A phenylalanine stands exposed among the alanines and charged side chains of a helix in the target, a glutamyl-tRNA amidotransferase from the Parcubacteria group. The binder modelled against this helix is a nanobody. Every structure and effect on binding described here comes from computational prediction, and none is measured.

Target sequence: MALYDTIRQDMTNALKQKDEFRLGVLRMLVAALQNQEIEKHAKLVKSGKEPEPLNDEEVMAVIDRETKKRKEVAMGYEQAGRPDASSQEFAEAKILQMYLPERMHGDELRFAVKALYESVPETDRLQFGKVMQKISENLRGKADMSEVSVVLRELMQAR

Starting nanobody, numbered sequentially along the chain: QVQLVESGGGLVQAGGSLRLSCAASGSIEGAISMGWYRQAPGKQRELVAAIVGYGLKVYADSVKGRFTISRDNAKNTVYLQMNSLKPGDTAVYYCNLEKAYGKTVPDYWGQGTQVTVSS

Predicted structure:
């Protein structure tokens, strides 16, 4: 089942269960997805191409963006001494994160960085920027890029 | 603890295809990385392709677009589909599996399968 269909089904289930908080979050997510579809359709028509629905990767990108917004707002509320408002925003982000793959960290991240480093031609491996570009293309939205940078520097220094 | 057995190697003409299989003697669930490395005579072993975590696929630039890695958890097997083979792909291909850390990461290697691409 496509991710978008899963989200729609979960929204219907939240309505049936009278889960107003979850329903509100999922309605907002569906609205964001609909806006992204309109934008994609307009670009495809301008390029002379047939309209296409969002694929799972595009859906996950919207979810990641919406999750990030809420975490940033929550941190702002925390810094302003508004813990109740901060907690609300984190709770919304948590619901959205359930649709994303778990964020890569620890040993999984180390092996991903190692594999991506090894995938780069040896002539480019001494250039931190080129290696980081390859890694970023593969891990953006799946890992903390500051953590990735630390792991890569450690790997390159050990060599 | 885990044994890896590669199969599917052989001699093929340039432009041809081969499919390598790596069967594990135990479950591959929980593996952090599974993949393929290769070593040509006189060269260092190099990464060809890997699956990290639950689905990140990584390919060496020299094989991207020609090779596809996949896995079948029910059969405890990882595959490498190699298309548009070139003489430069000639090497012994090794299956590798790295499992989650406790305090050390044991990695497991197969004995290798020869792939020879003739011009």
């Amino acid at each position: 089942m496509a991710l978008y269909d899963t989200i729609r089904q979960d929204m219907t289930n939240a309505l049936k269960q009278k889960d107003e908080f979850r329903l509100g979050v999922l309605r907002m997510l569906v609205a964001a997805l609909q806006n992204q579809e309109i934008e994609k359709h307009a670009k495809l028509v301008k390029s002379g191409k047939e309209p296409e629905p969002l694929n799972d990767e595009e859906v996950m990108a919207v979810i990641d963006r919406e999750t990030k917004k809420r975490k940033e707002v929550a941190m702002g509320y925390e810094q302003a001494g508004r813990p109740d408002a901060s907690s609300q925003e984190f709770a919304e982000a948590k619901i959205l994160q359930m649709y994303l793959p778990e964020r890569m960290h620890g040993d999984e991240l180390r092996f991903a960085v190692k594999a991506l480093y090894e995938s780069v031609p040896e002539t480019d491996r001494l250039q931190f920027g080129k290696v980081m570009q390859k890694i970023s293309e593969n891990l953006r939205g799946k890992a903390d890029m500051s953590e990735v940078s630390v792991v890569l520097r450690e790997l390159m220094q050990a060599r | 603890q885990v044994q890896l057995v590669e199969s599917g190697g052989g001699l093929v003409q340039a432009g041809g295809s081969l499919r390598l299989s790596c069967a594990a003697s135990g479950s591959i669930e929980g593996a952090i990385s599974m993949g393929w490395y290769r070593q040509a005579p006189g060269k260092q072993r190099e990464l060809v392709a890997a699956i990290v975590g639950y689905g990140l696929k990584v390919y060496a630039d020299s094989v991207k677009g020609r090779f596809t890695i996949s896995r079948d958890n029910a059969k405890n097997t990882v595959y490498l589909q190699m298309n548009s083979l070139k003489p430069g792909d000639t090497a012994v291909y090794y299956c590798n599996l790295e499992k989650a850390y406790g305090k050390t990461v044991p990695d497991y290697w197969g004995q290798g399968t020869q792939v020879t691409v003739s011009s």

At the start, the binder's Ile32, Val52, Glu98 and Val105 surround that ring, target Phe111. Binder Leu47, Leu56 and Val58 cover neighboring surface, while Tyr37 and Asp61 make polar contacts from the nanobody framework. Each set of mutations is applied to the best design so far and compared with it.

## Design 1

Tyr54Asp, Val58Leu and Tyr101Phe together are predicted to destabilize the complex. Originally, binder Tyr54 grazes target Glu108, Val58 rests on target Ala115 and Leu116, and Tyr101 meets target Asp107. The variant cannot be placed reliably, so its contacts are unknown.

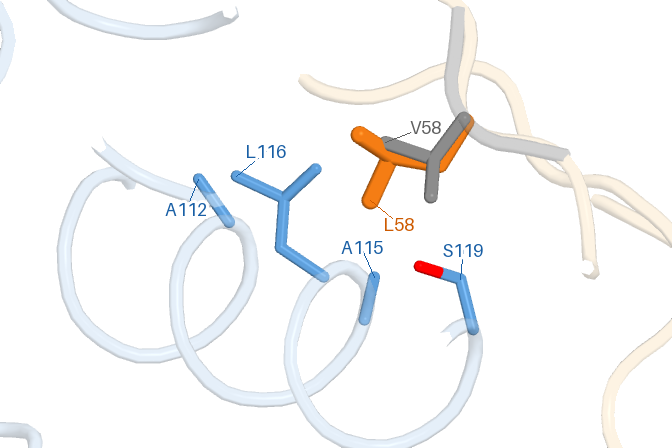
Val58Leu laid onto the earlier pose near target Ala115 and Leu116, with the old side chain gray, the new one orange and target residues blue. Here and below, any dashes link polar atoms that lie close in one sampled model; only those that persist from model to model count as bonds in the text.

## Design 2

Val58Tyr with Glu98Trp underperforms in silico. Binder Glu98 lies against target Phe111 and forms a salt bridge with target Lys114, which tryptophan cannot replace. That loss, or a bulky tyrosine beside target Ala115, may explain why no dependable binding mode emerges.

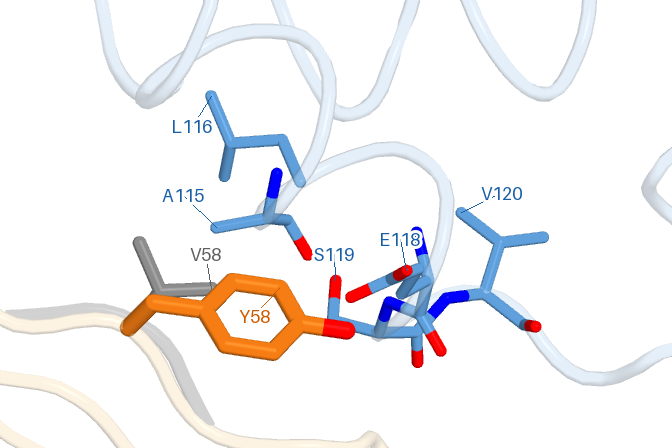
Val58Tyr laid onto the earlier pose near target Ala115, Leu116 and Ser119.

## Design 3

Ile32Arg and Val105Thr are jointly computed to be unfavorable. Both original side chains offer nonpolar surface to target Phe111. The new arrangement is uncertain, but a charge and a hydroxyl group plausibly make a poorer cover for the ring.

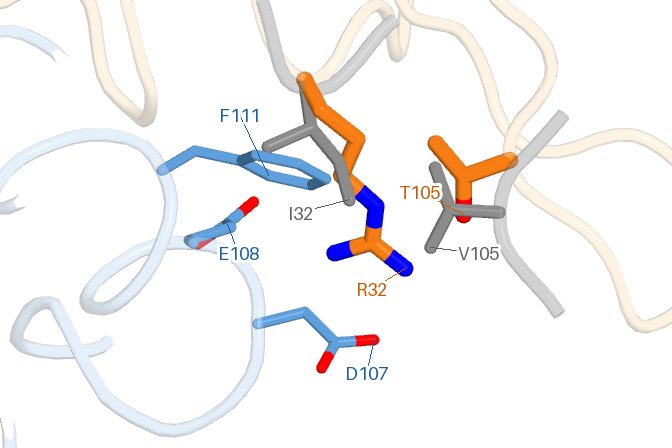
Ile32Arg and Val105Thr with target Asp107, Glu108 and Phe111.

## Design 4

Combining Ile32Met with Gly53Leu is expected to hurt. Binder Ile32 contacts target Asp107 and Phe111, and Gly53 only brushes target Glu108. Methionine adds flexibility and leucine adds bulk, but without a trustworthy pose neither can be singled out.

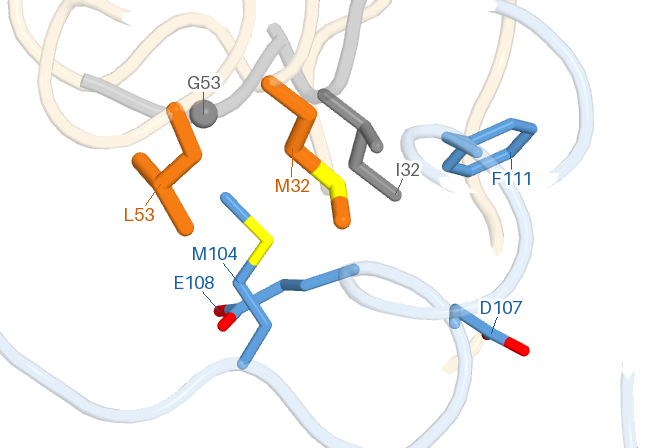
Ile32Met and Gly53Leu with target Met104, Asp107, Glu108 and Phe111.

## Design 5

Tyr54Asp with Tyr101His is computed to be about neutral and is not kept. Binder Asp54 grazes target Glu108 as the tyrosine did, while His101 gives up the contact with target Asp107. Neither tyrosine seems essential, which casts suspicion on Val58Leu in design 1.

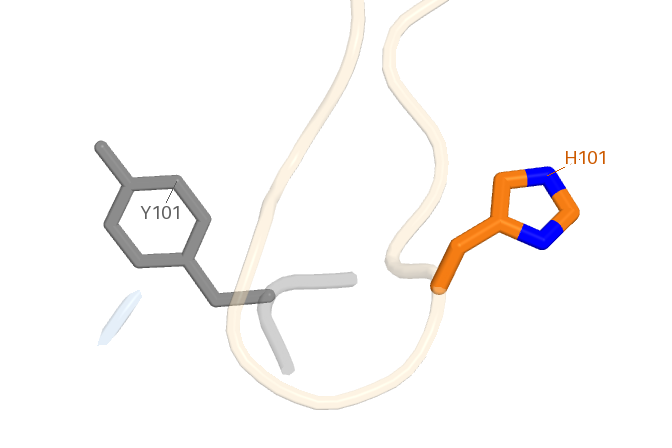
Tyr101His, with the old binder laid onto the new pose and no target residue close enough to draw.

## Design 6

Val58Arg plus Val105Tyr is predicted to destabilize the complex. Binder Val58 sits against target Ala115 and Leu116, and Val105 against target Phe111. Much larger side chains may not fit these spaces, although the model is too uncertain to show a clash.

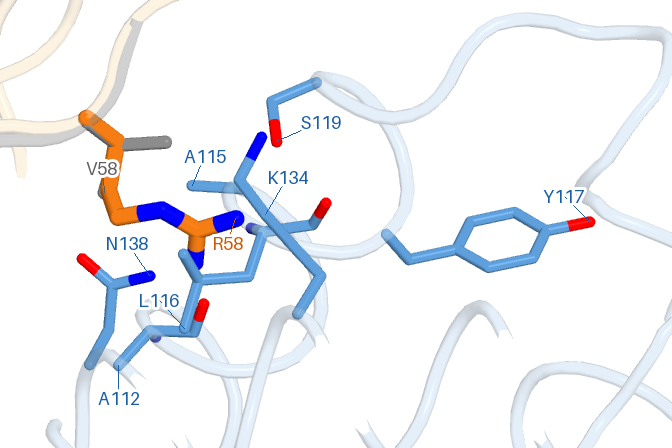
Val58Arg laid onto the earlier pose near target Ala115, Leu116 and Lys134.

## Design 7

Tyr59Phe and Tyr101His leave predicted stability essentially unchanged, and the starting design remains the best so far. Binder residue 59 skims target Ser119 and Lys134 with or without its hydroxyl. Binder His101 again loses touch with target Asp107 at no evident cost.

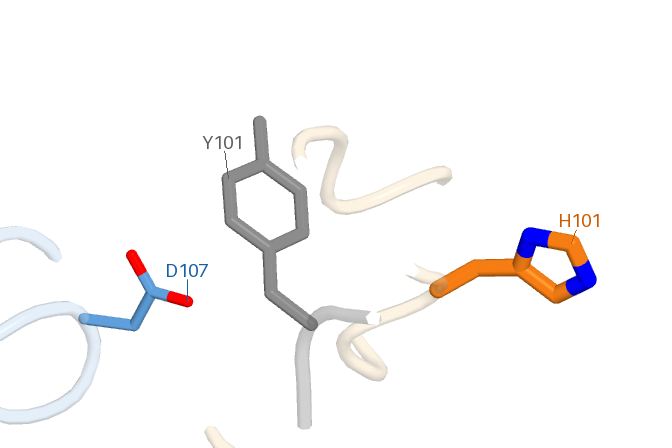
Tyr101His with target Asp107.

## Design 8

The pair Val52His and Tyr101Asn underperforms in silico and yields no reliable pose. Binder Val52 normally nestles among target Glu108, Phe111 and Ala112. Since the contact of binder Tyr101 with target Asp107 appears dispensable, the larger, more polar histidine is the likelier cause.

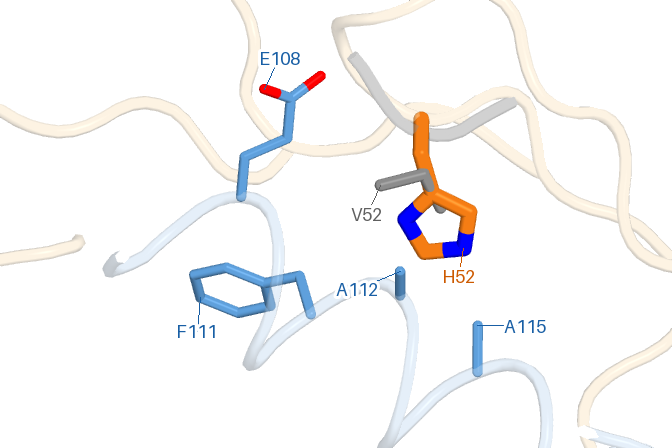
Val52His laid onto the earlier pose near target Glu108, Phe111 and Ala112.

## Design 9

Ile32Leu with Val52Ile is computed to be unfavorable. Both positions border target Phe111 in the starting design, and both stay hydrophobic. The new contacts are unresolved, but the result suggests that shape matters here as well as nonpolar character.

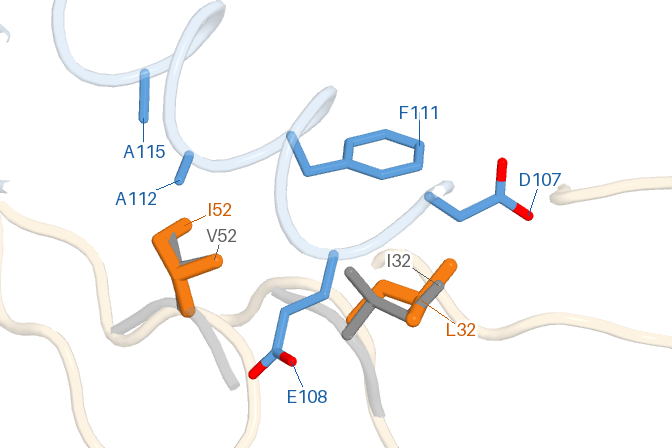
Val52Ile and Ile32Leu with target Asp107, Phe111 and Ala112.

## Design 10

Val52Arg, Gly53His and Leu56Tyr are together expected to hurt. The original CDR2 residues lie along target Met104, Glu108, Phe111 and Ala112. Enlarging all three could push the loop off the helix, consistent with the lack of a settled pose.

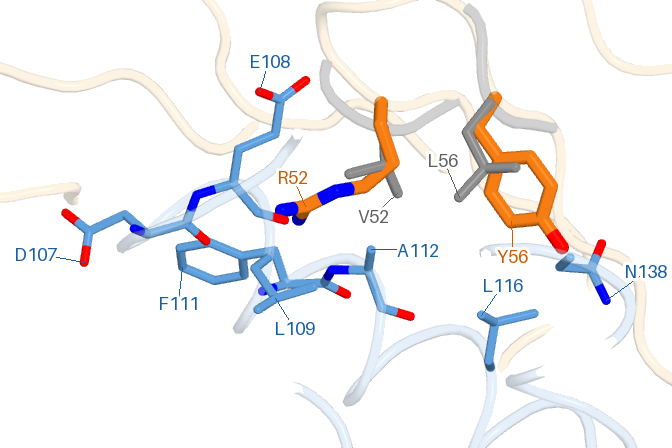
Leu56Tyr and Val52Arg laid onto the earlier pose near target Glu108, Phe111 and Ala112.

## Design 11

With Val58Met and Tyr101Arg, the nanobody underperforms in silico. Its placement is uncertain, so the fate of the contacts with target Ala115, Leu116 and Asp107 is unknown. Methionine is hydrophobic but may be too long for the space that valine fills.

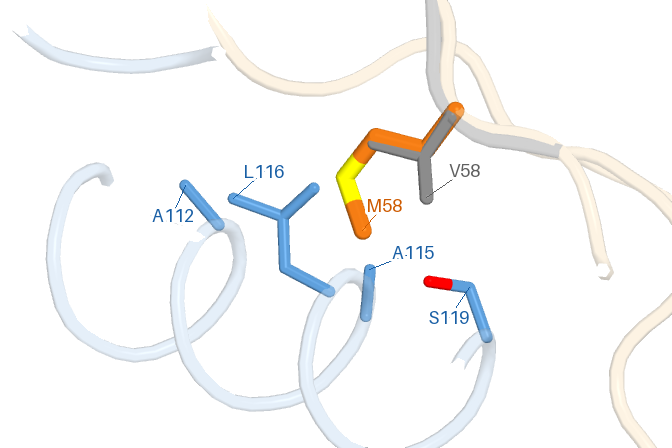
Val58Met laid onto the earlier pose near target Ala115 and Leu116.

## Design 12

Ile32Val and Leu56Ile are together predicted to destabilize the complex. The first shortens a side chain touching target Asp107 and Phe111, and the second moves a branch beside target Met104 and Ala112. Either could loosen the packing, though no reliable structure confirms it.

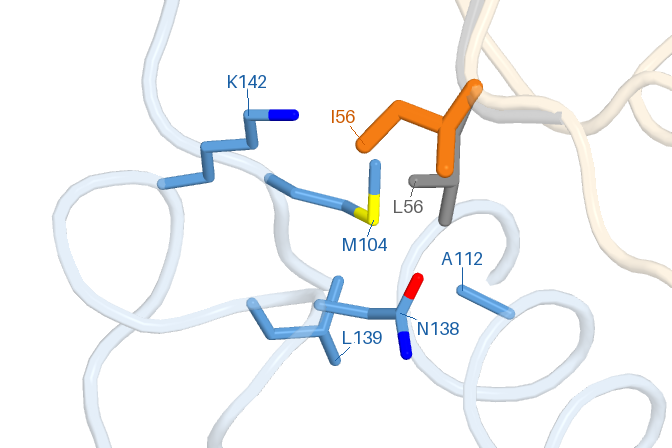
Leu56Ile laid onto the earlier pose near target Met104, Ala112 and Leu139.

## Design 13

Val58Phe with Tyr101Arg is computed to be unfavorable, and its contacts cannot be assigned. Every design that enlarges binder Val58 has now fared worse. Space over target Ala115 and Leu116 is probably limited, although this position is never mutated alone.

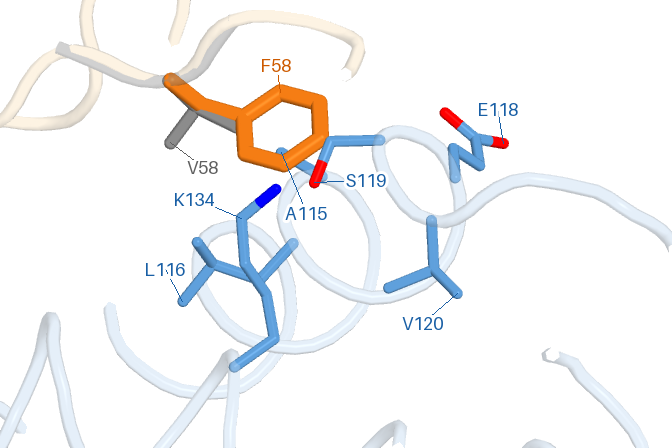
Val58Phe laid onto the earlier pose near target Ala115, Leu116 and Ser119.

## Design 14

Gly53Phe plus Glu98Asp is expected to hurt. Aspartate keeps the charge of binder Glu98 but may fall short of target Lys114 and Phe111, while phenylalanine adds a ring near target Glu108. The uncertain pose leaves both explanations open.

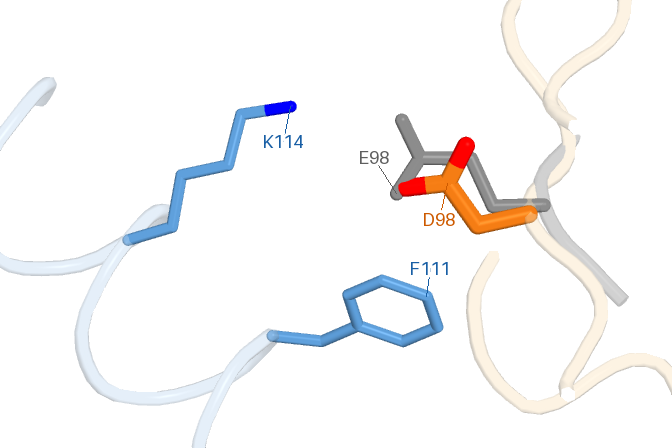
Glu98Asp with target Phe111 and Lys114.

## Design 15

Gly53Val with Tyr101Asn underperforms the starting design in silico. The original residues touch target Glu108 lightly and target Asp107 more fully, and the variant has no well-defined placement. A branched side chain may suit the loop poorly at binder position 53.

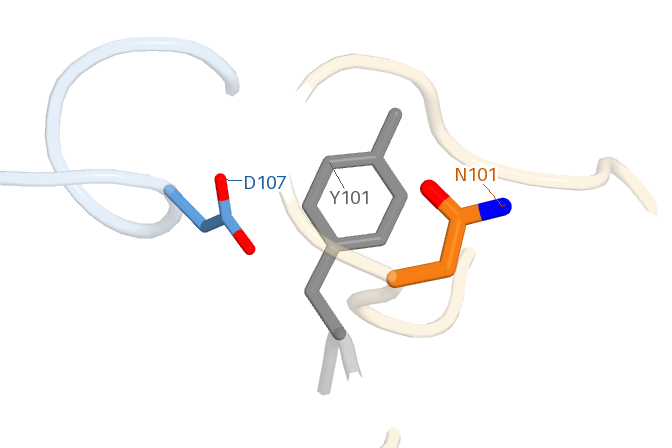
Tyr101Asn with target Asp107.

## Design 16

Ser33Gln with Tyr54Leu is predicted to stabilize the complex, making this the best design so far. Binder Ser33 has no persistent contact, whereas the longer Gln33 reaches target Phe111. Binder Leu54 gains a backbone hydrogen bond to target Glu108, which the tyrosine only grazed. Either contact could account for the gain, and both mutations are carried forward.

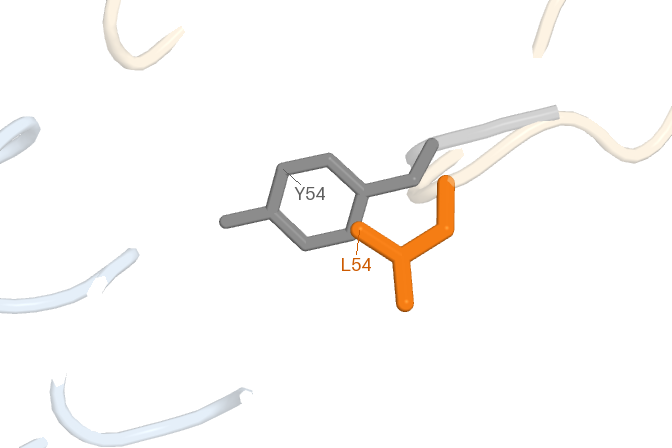
Tyr54Leu, with the old binder laid onto the new pose and no target residue close enough to draw.

## Design 17

Adding Ile32Leu, Ala100Lys and Val105Ile is computed to be favorable, and all three are kept. In design 16, binder Ala100 lies against target Met75, and Val105 against target Met75 and Glu78. Now Lys100 forms a salt bridge with target Asp107, and Ile105 meets target Phe111. Binder Leu32 retains target Asp107 and Phe111 but not Glu108. Elsewhere, binder Leu56 gains target Leu139, while Tyr101 loses its backbone hydrogen bond to target Asp107 and its packing with target Asp107 and Arg110.

Charge pairing and fuller cover of the ring plausibly outweigh these losses. Ile32Leu also appears in the unfavorable design 9, so its own contribution is unclear.

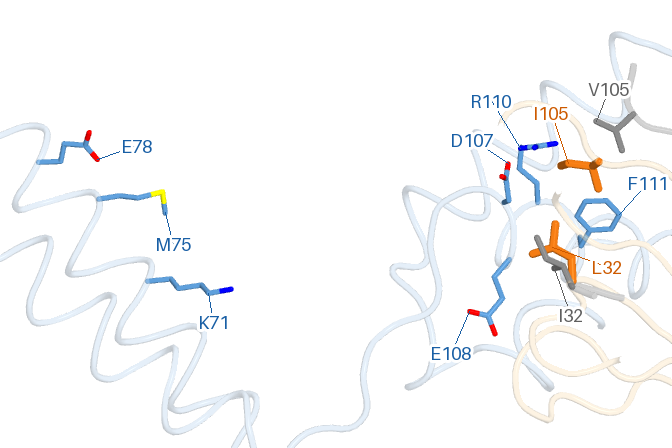
Ile32Leu and Val105Ile with target Met75, Glu78, Asp107 and Phe111.

## Design 18

With Met34Ile and Gly53Pro, the nanobody outperforms design 17 in silico, and both mutations are retained. Binder residue 34 makes no lasting target contact before or after, whereas Pro53 settles against target Glu108, which glycine only brushed. Binder Leu54 trades its hydrogen bond for packing against target Glu102, Arg103 and Met104, and binder Gln33 and Val52 leave target Phe111.

Unlike the leucine, histidine, phenylalanine and valine tried at position 53, proline locks its backbone into a ring and may hold CDR2 in a useful shape. Those earlier variants have different accompanying mutations, however, and an indirect effect of Met34Ile remains possible.

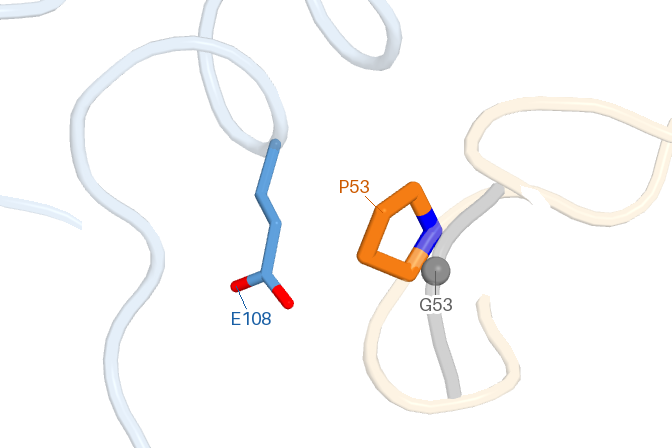
Gly53Pro with target Glu108.

## The final design and its site

Design 18 is the best overall, carrying Ile32Leu, Ser33Gln, Met34Ile, Gly53Pro, Tyr54Leu, Ala100Lys and Val105Ile. It is computed to be far more favorable than the start, and its interface is predicted with moderate confidence.

Final sequence: QVQLVESGGGLVQAGGSLRLSCAASGSIEGALQIGWYRQAPGKQRELVAAIVPLGLKVYADSVKGRFTISRDNAKNTVYLQMNSLKPGDTAVYYCNLEKKYGKTIPDYWGQGTQVTVSS

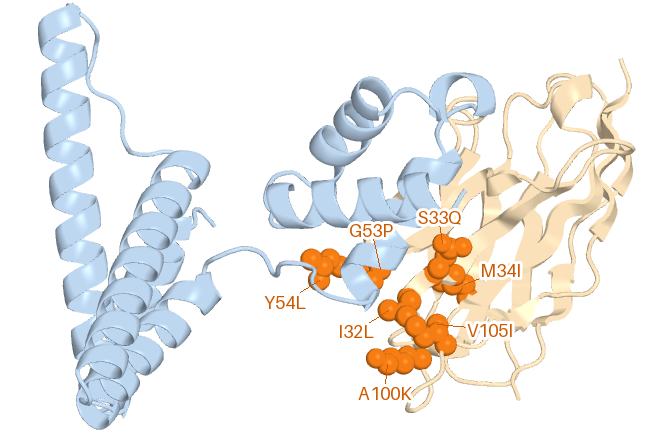
The final complex, with the target pale blue, the binder pale orange and side chains that differ from the start as orange spheres.

The predictions favor a binder that covers target Phe111 with branched aliphatic side chains, here Leu32 and Ile105. Along the helix, compact Val52 and Val58 of the binder fit over target Ala112, Ala115 and Leu116, with binder Leu47 alongside. In CDR2, the favored combination sets Pro53 against target Glu108, and Leu54 and Leu56 against the target loop at Met104.

Around this nonpolar core, the best model pairs complementary groups: binder Glu98 with target Lys114, binder Lys100 with target Asp107, and binder Asp61 with target Lys134. Binder Tyr37 hydrogen-bonds to target Glu118, and the backbone of Asp61 to that of target Ser119. The framework contacts are present at both start and finish but are never tested by mutation.

The predictions disfavor designs that enlarge binder positions 52 or 58, replace Glu98 or Leu56, put polar residues at both 32 and 105, or add bulky side chains at 53, whereas the binder's tyrosines at 54, 59 and 101 appear replaceable. Because the mutations always come in combination, each of these single-position preferences remains an inference.